The target is a dinitrogenase iron-molybdenum cofactor biosynthesis domain-containing protein from Nautiliaceae, possibly just one domain of it. The binder is a nanobody, numbered straight along its chain rather than by an antibody scheme.

Target sequence: MKIAFPTNNKKTIAQHIGLSKGFLIVDTDTNEKIYLENPVMKEVQEKHIKLNGDCGEHGLGTGRVVPPMLKEAGVDAFVGREFGEGMLGNLEYVGIKTIVTDETDIDSFIKNFKI

Starting nanobody: QVQLQESGGGLVQAGGSLRLSCAASGGTSSIGAMAWFRQAPGKAREFAAGISRTGGNTDYEDSVKGRFTISRDNAKNTMYLQMNSLKPEDTAVYYCAAEYKYNEYVYRGTSVYRYWGKGTQVTVSS

Structure prediction before any mutation:
Amino acid sequence: MKIAFPTNNKKTIAQHIGLSKGFLIVDTDTNEKIYLENPVMKEVQEKHIKLNGDCGEHGLGTGRVVPPMLKEAGVDAFVGREFGEGMLGNLEYVGIKTIVTDETDIDSFIKNFKI
Amino acid sequence: QVQLQESGGGLVQAGGSLRLSCAASGGTSSIGAMAWFRQAPGKAREFAAGISRTGGNTDYEDSVKGRFTISRDNAKNTMYLQMNSLKPEDTAVYYCAAEYKYNEYVYRGTSVYRYWGKGTQVTVSS
């Protein structure tokens, strides 16, 4: 099973999905890990787009871009601290399950996960 | 706010049976997977059994597997734990826990369970 986590450091679950640097994908059967850059944040950096306090994850279009990308990578579930309604709808549409958690450590989350 | 209320605890002799119920109220469309945790005196709260949102998947801690059966009736918003062949080691406070509706997977840690009951005492005498 492939589980994705938004992360800024490949170790902890990022608070804000849309603002995370990327996504760690963990295969729970093999323990292999793949890291994908957040294409929205990569575009922001390359184009020197200035983020202001009014532009949260909802304003960046992450909910439209990221779910198809994770589905193409074979992600089965996406773990986060919270999800916006648009993100949830798009994840459901592509068949990616969501898990809301207070856990901050990715390895600790995996250790307790069962299907 | 979702509220969970356990019932069915009590005193029973070893080898006996109890059935725990967990009734959910207050926004029950927000409930995903559910679980029973238990806490014996002087021990950490531990996972006992869990059930997916639809009831299609169950998981059991090894020491209760084959003796305990978790079920749920989503029309009544109630989860059950049938506990058979009870042992003194099963003595604990049993807590009902529920995940938010997006969490469909059973999880053995506490960090995904948003809603908790106050617990019900189960005491198994030898």

The site lies mostly toward the target's C-terminus, where a strand (K97 to T101) leads through a loop (D102, E103) and a helix (F109, N112) into the tail (F113 to I115). M1, A77, R81 and L88 complete it.

Every structure and outcome here is a computed prediction, and none comes from an assay. Each step changes the incumbent, the best design so far, and is judged against it. Changed residues always belong to the binder.

## Step 1: N103R

What's the binding outcome of N103R, in CDR3?

Prediction: A reduction. A small neutral amide becomes a long, positive side chain. Neither the starting design nor the variant settles into a reliable pose, so there are no contacts to explain the drop.

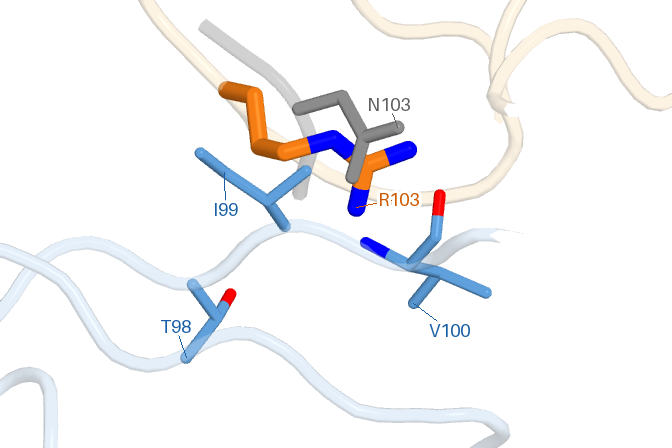
N103R near target T98, I99 and V100, with the old side chain gray, the new one orange and target residues blue. Each close-up shows one of several predicted models, with close polar atoms joined by dashes; the description keeps to bonds found in a majority of the models.

## Step 2: Y102R

Is Y102R, one position earlier, a gain or a loss for binding?

Prediction: Seemingly a loss. Arginine trades an aromatic ring for flexibility and charge. The placement stays uncertain, so we cannot say which difference matters.

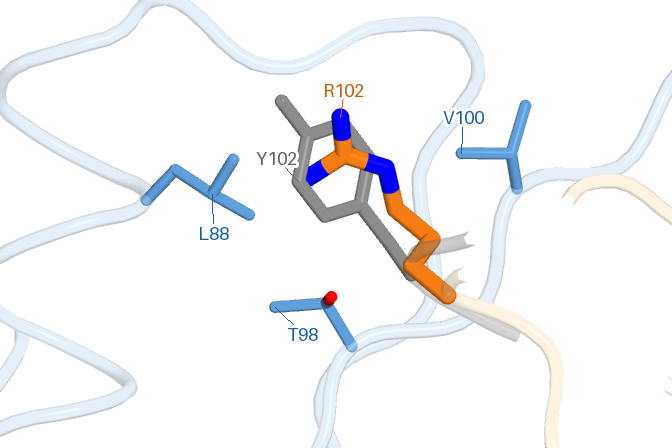
Y102R near target L88, T98 and V100.

## Step 3: Y100G

Is Y100G, also in CDR3, expected to keep, gain or lose binding?

Prediction: Likely to lose binding. Glycine removes the ring and frees the backbone, which might loosen the loop. Without a dependable pose, that remains a guess.

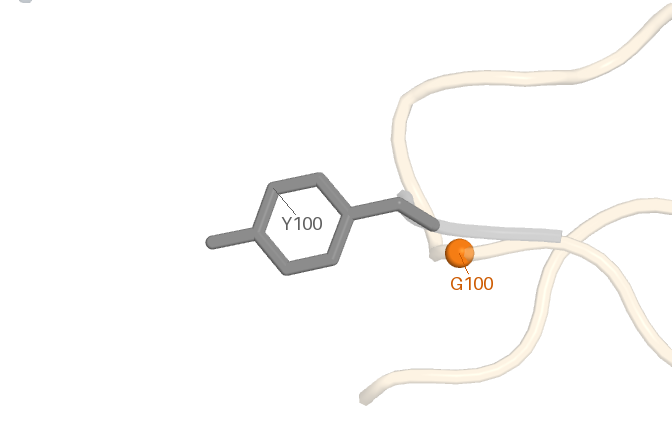
Y100G, with no target residue close enough to draw.

## Step 4: Y107M

Does binding get worse or better with Y107M, further along CDR3?

Prediction: Worse, most likely. Methionine is hydrophobic and more pliable than tyrosine, but the nanobody still has no convincing placement. The starting design remains the incumbent.

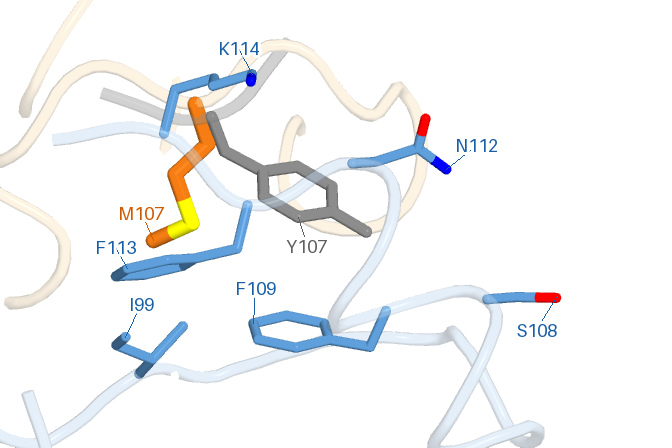
Y107M near target I99, F109, N112 and F113.

## Step 5: V106I, Y107M and R108S

What's the binding outcome of making V106I, Y107M and R108S together?

Prediction: An improvement. A well-defined pose now appears. The backbone of binder I106 hydrogen-bonds to the backbone of target K114 and I115, and the residue also rests against K114. Binder M107 nestles against target F109, N112 and F113, a largely aromatic patch suited to a flexible nonpolar chain. Binder S108 hydrogen-bonds to target N112, including backbone to backbone, and touches K114.

Removing an arginine beside that lysine may relieve repulsion, but no single change can take the credit. Y107M alone fares worse, so its context evidently matters. All three changes carry forward.

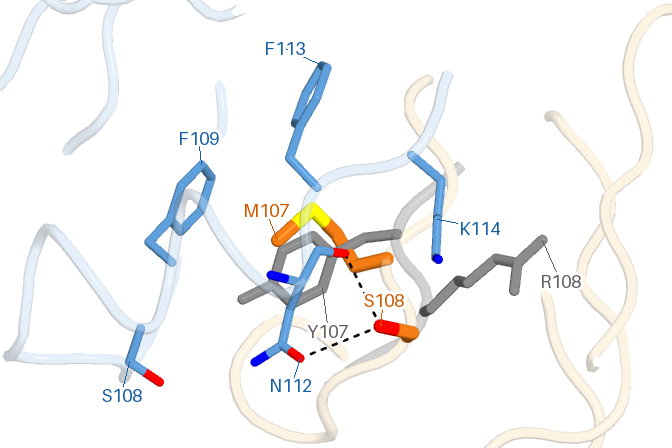
Y107M and R108S near target F109, N112, F113 and K114.

## Step 6: S111R

Would you call S111R, in CDR3, a gain or a loss for binding?

Prediction: Seemingly a large loss. Binder S111 hydrogen-bonds to target T101, pairs backbones with D102 and lies against E103. Arginine looks a natural partner for those acidic residues, yet the pose becomes unreliable. Perhaps this version of the loop depends on serine's bond to T101.

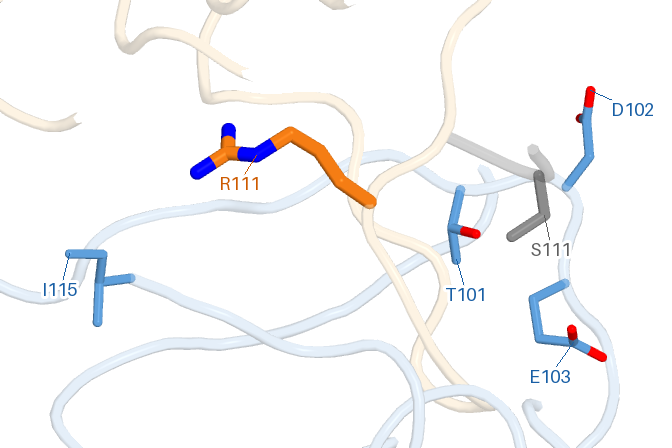
S111R laid onto the earlier design's pose, near target T101, D102 and E103.

## Step 7: D59Y

Should we expect D59Y, in CDR2, to keep, gain or lose binding?

Prediction: Likely to gain binding. Both aspartate and tyrosine lie against target K114, while binder I106 shifts its packing from K114 to I115. The aspartate shows no salt bridge to give up, and a ring may cover the lysine's hydrocarbon stem better. D59Y joins the incumbent.

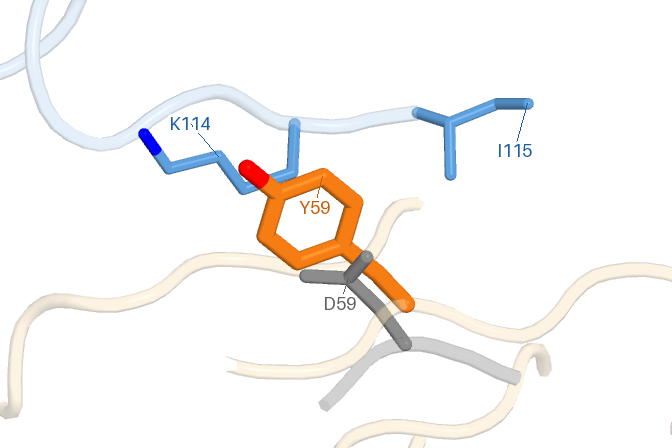
D59Y near target K114 and I115.

## Step 8: S111R

With Y59 in place, does binding get worse or better with S111R?

Prediction: Much worse, most likely. Serine has the same contacts with target T101, D102 and E103 as before, and replacing it again leaves no trustworthy pose. The CDR2 change does not make arginine acceptable here.

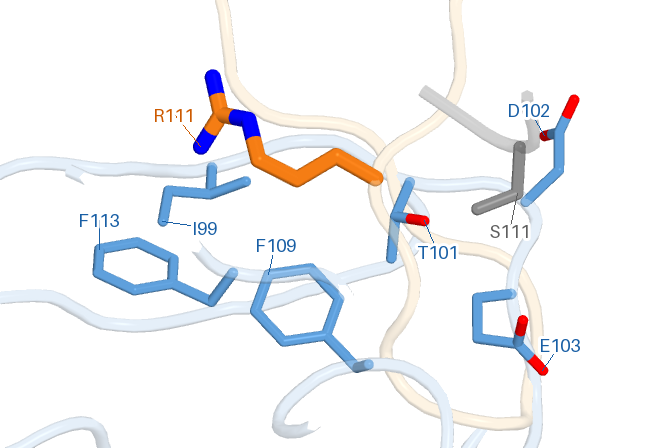
S111R laid onto the earlier design's pose, near target T101, D102, E103 and F109.

## Step 9: Y105N

What's the binding outcome of Y105N, in the middle of CDR3?

Prediction: A large reduction. Binder Y105 sits among target M1, I99, F113, I115 and K97, a mostly hydrophobic cluster. With asparagine the pose is no longer secure, presumably because a short polar group cannot fill that space.

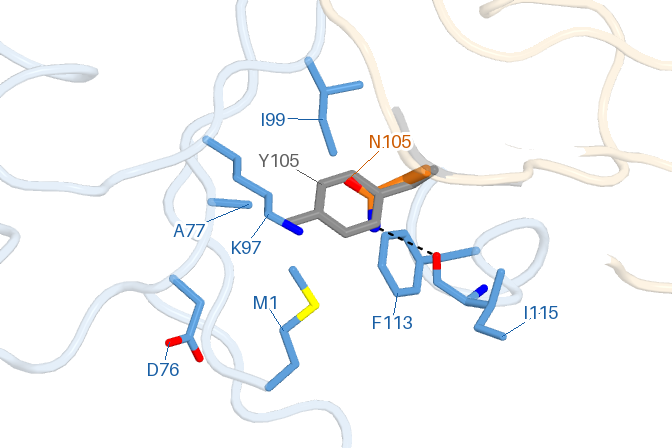
Y105N near target M1, K97, I99, F113 and I115.

## Step 10: E99Q

In your view, is E99Q, at the start of CDR3, a gain or a loss for binding?

Prediction: Seemingly a large gain. Neither glutamate nor glutamine makes lasting contact with the target. Elsewhere, binder I106 regains its packing on target K114, and binder S111 loses its hydrogen bond to target T101. These shifts hardly explain so large a result. Removing the charge while keeping the size may favor a better loop shape. E99Q is kept.

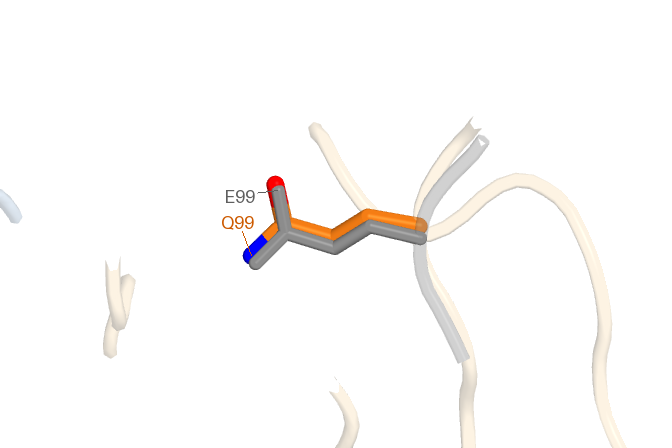
E99Q, with no target residue near enough to be shown.

## Step 11: Y105S

Is Y105S expected to keep, gain or lose binding?

Prediction: Likely to lose a great deal. Serine keeps a hydroxyl but drops the ring that meets target M1, K97, I99, F113 and I115, and the placement becomes uncertain. Together with asparagine, it suggests that this position needs nonpolar bulk.

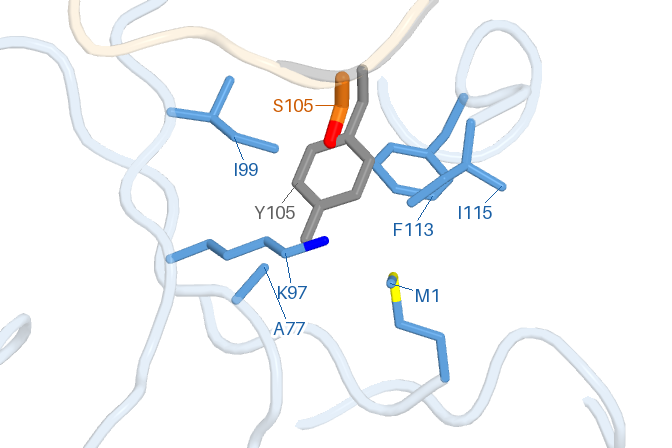
Y105S near target M1, K97, I99, F113 and I115.

## Step 12: V112W

Does binding get worse or better with V112W, late in CDR3?

Prediction: Worse, most likely. Valine touches target T101, and tryptophan extends that reach to E103, F109 and N112. Binder G109 gains a hydrogen bond to target N112, and binder R114 a salt bridge to target D102.

However, binder E104 loses its packing and salt bridge with target K97, and binder S111 its backbone bond to target D102. Binder R53 also comes close to the like-charged target K97. The large ring seems to displace the loop at a net cost.

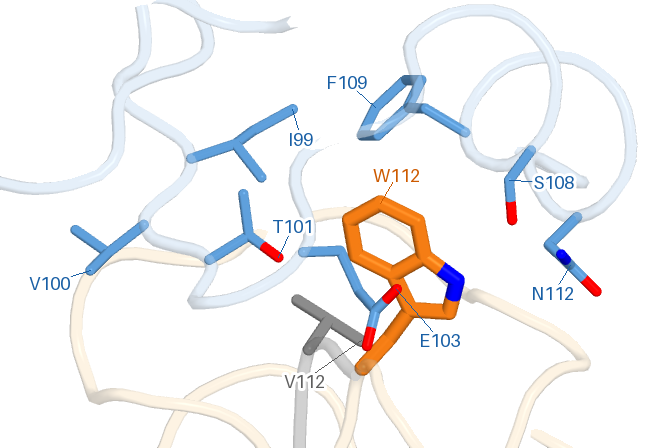
V112W near target T101, E103, F109 and N112.

## Step 13: N103H

What's the binding outcome of N103H?

Prediction: A large reduction. Binder N103 lies against target I99 and V100 and hydrogen-bonds to the V100 backbone. With histidine, no reliable pose remains. Arginine also fares worse here, so a compact amide may fit this strand better than bigger side chains do.

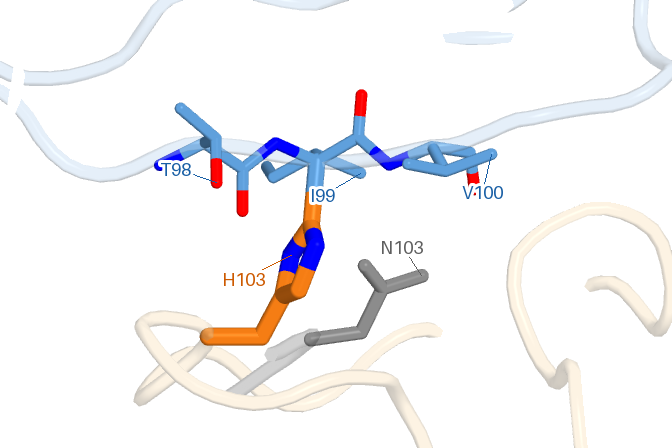
N103H near target T98, I99 and V100.

## Step 14: S111R

Now that the incumbent carries Q99, is S111R a gain or a loss for binding?

Prediction: Seemingly a gain. Arginine preserves serine's backbone bond to target D102 and its packing on E103, while adding packing on D102 and a salt bridge to E103.

Only E99Q separates this background from that of step 8. Since that change, serine no longer bonds to target T101, so replacing it may cost less. Alternatively, binder E99 may have drawn the arginine away from the target. S111R carries forward.

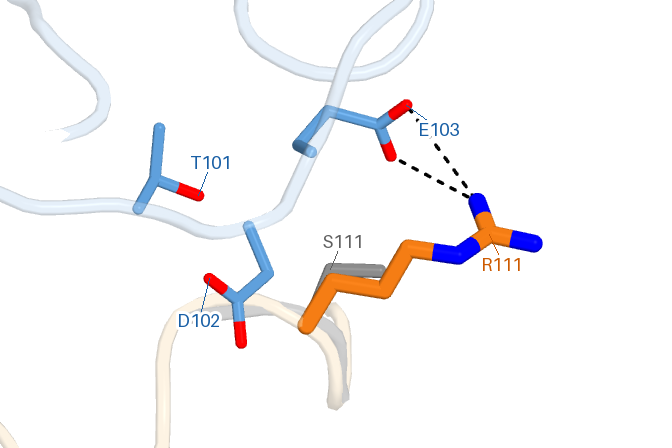
S111R near target T101, D102 and E103.

## Step 15: G109R

Would you expect G109R, in CDR3, to keep, gain or lose binding?

Prediction: Likely to lose a great deal. Glycine only grazes target N112, whereas arginine presses against it and forms a salt bridge with target E103. Meanwhile binder S108 loses its packing on target K114, and binder V112 its packing on target T101. The new charge pair apparently cannot repay the disturbance to its neighbors.

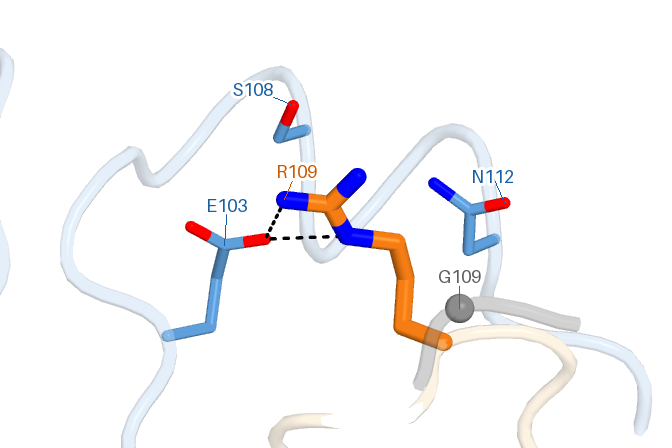
G109R near target E103, S108 and N112.

## Step 16: Y102D

Does binding get worse or better with Y102D?

Prediction: Worse, most likely. Tyrosine brushes target L88 and T98, and aspartate brushes only T98. Such faint contacts explain little. Since arginine also does worse here, the ring may help support the loop in a way neither charged residue can.

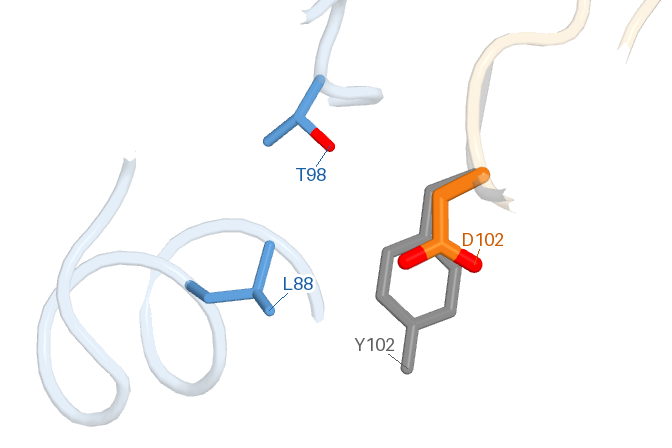
Y102D near target L88 and T98.

## Step 17: G109L

What's the binding outcome of G109L?

Prediction: A reduction. Leucine goes beyond glycine's light touch to lie against target E103 and N112, and binder V112 picks up target F109. Yet binder S108 and V112 again let go of target K114 and T101, respectively. Charged and nonpolar replacements cause the same losses, suggesting that the loop needs glycine's small size or backbone freedom.

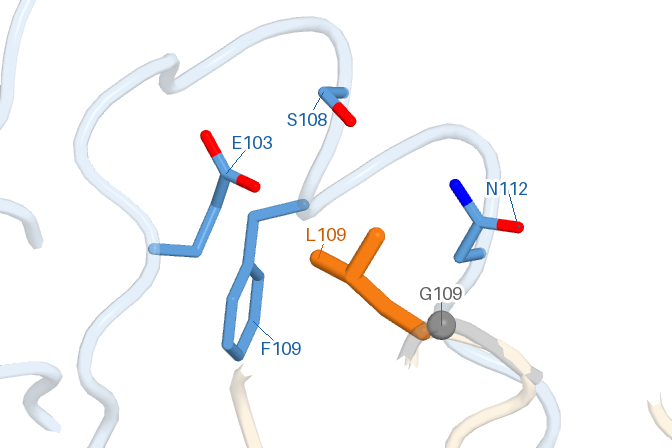
G109L near target E103, F109 and N112.

## What this target wants from a binder

The best design is that of step 14, carrying D59Y, E99Q, V106I, Y107M, R108S and S111R. It has a confidently modelled interface and is predicted to bind far better than the start.

Final sequence: QVQLQESGGGLVQAGGSLRLSCAASGGTSSIGAMAWFRQAPGKAREFAAGISRTGGNTYYEDSVKGRFTISRDNAKNTMYLQMNSLKPEDTAVYYCAAQYKYNEYIMSGTRVYRYWGKGTQVTVSS

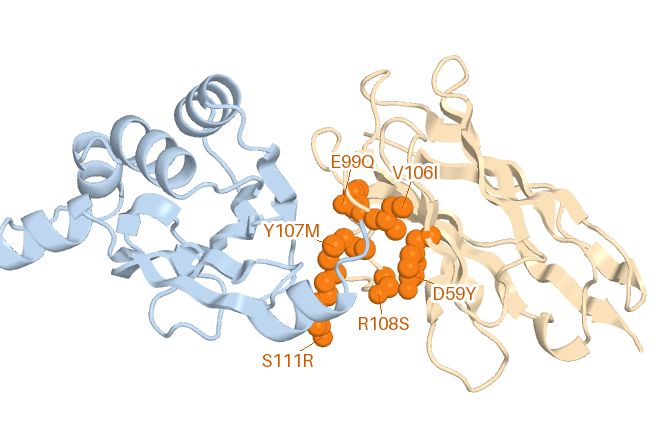
The final complex, with the target pale blue, the binder pale orange and side chains that differ from the start as orange spheres.

The predictions favor an interface carried by CDR3. At its center, binder Y105 supplies a large ring to the cluster around target I99, F113 and I115, and binder M107 offers a flexible nonpolar chain to target F109 and F113. Binder I106 and the small, polar S108 hydrogen-bond along the target's C-terminal end. From CDR2, Y59 covers target K114 and N57 touches target I115.

Along the target's strand and the following loop, the models favor a compact amide at binder 103 for the V100 backbone, with binder Y100 and V112 resting on target V100 and T101. Complementary charges flank the center: binder E104 meets target K97, and binder R111 meets target E103. That arginine helps only once neutral glutamine occupies binder 99.

The predictions argue against small polar residues at binder 105, larger ones at 103, charge at 102, tryptophan at 112, and replacing glycine 109 with a bulky side chain. On this target, added contacts tend to be favored only when the loop keeps the ones it already has.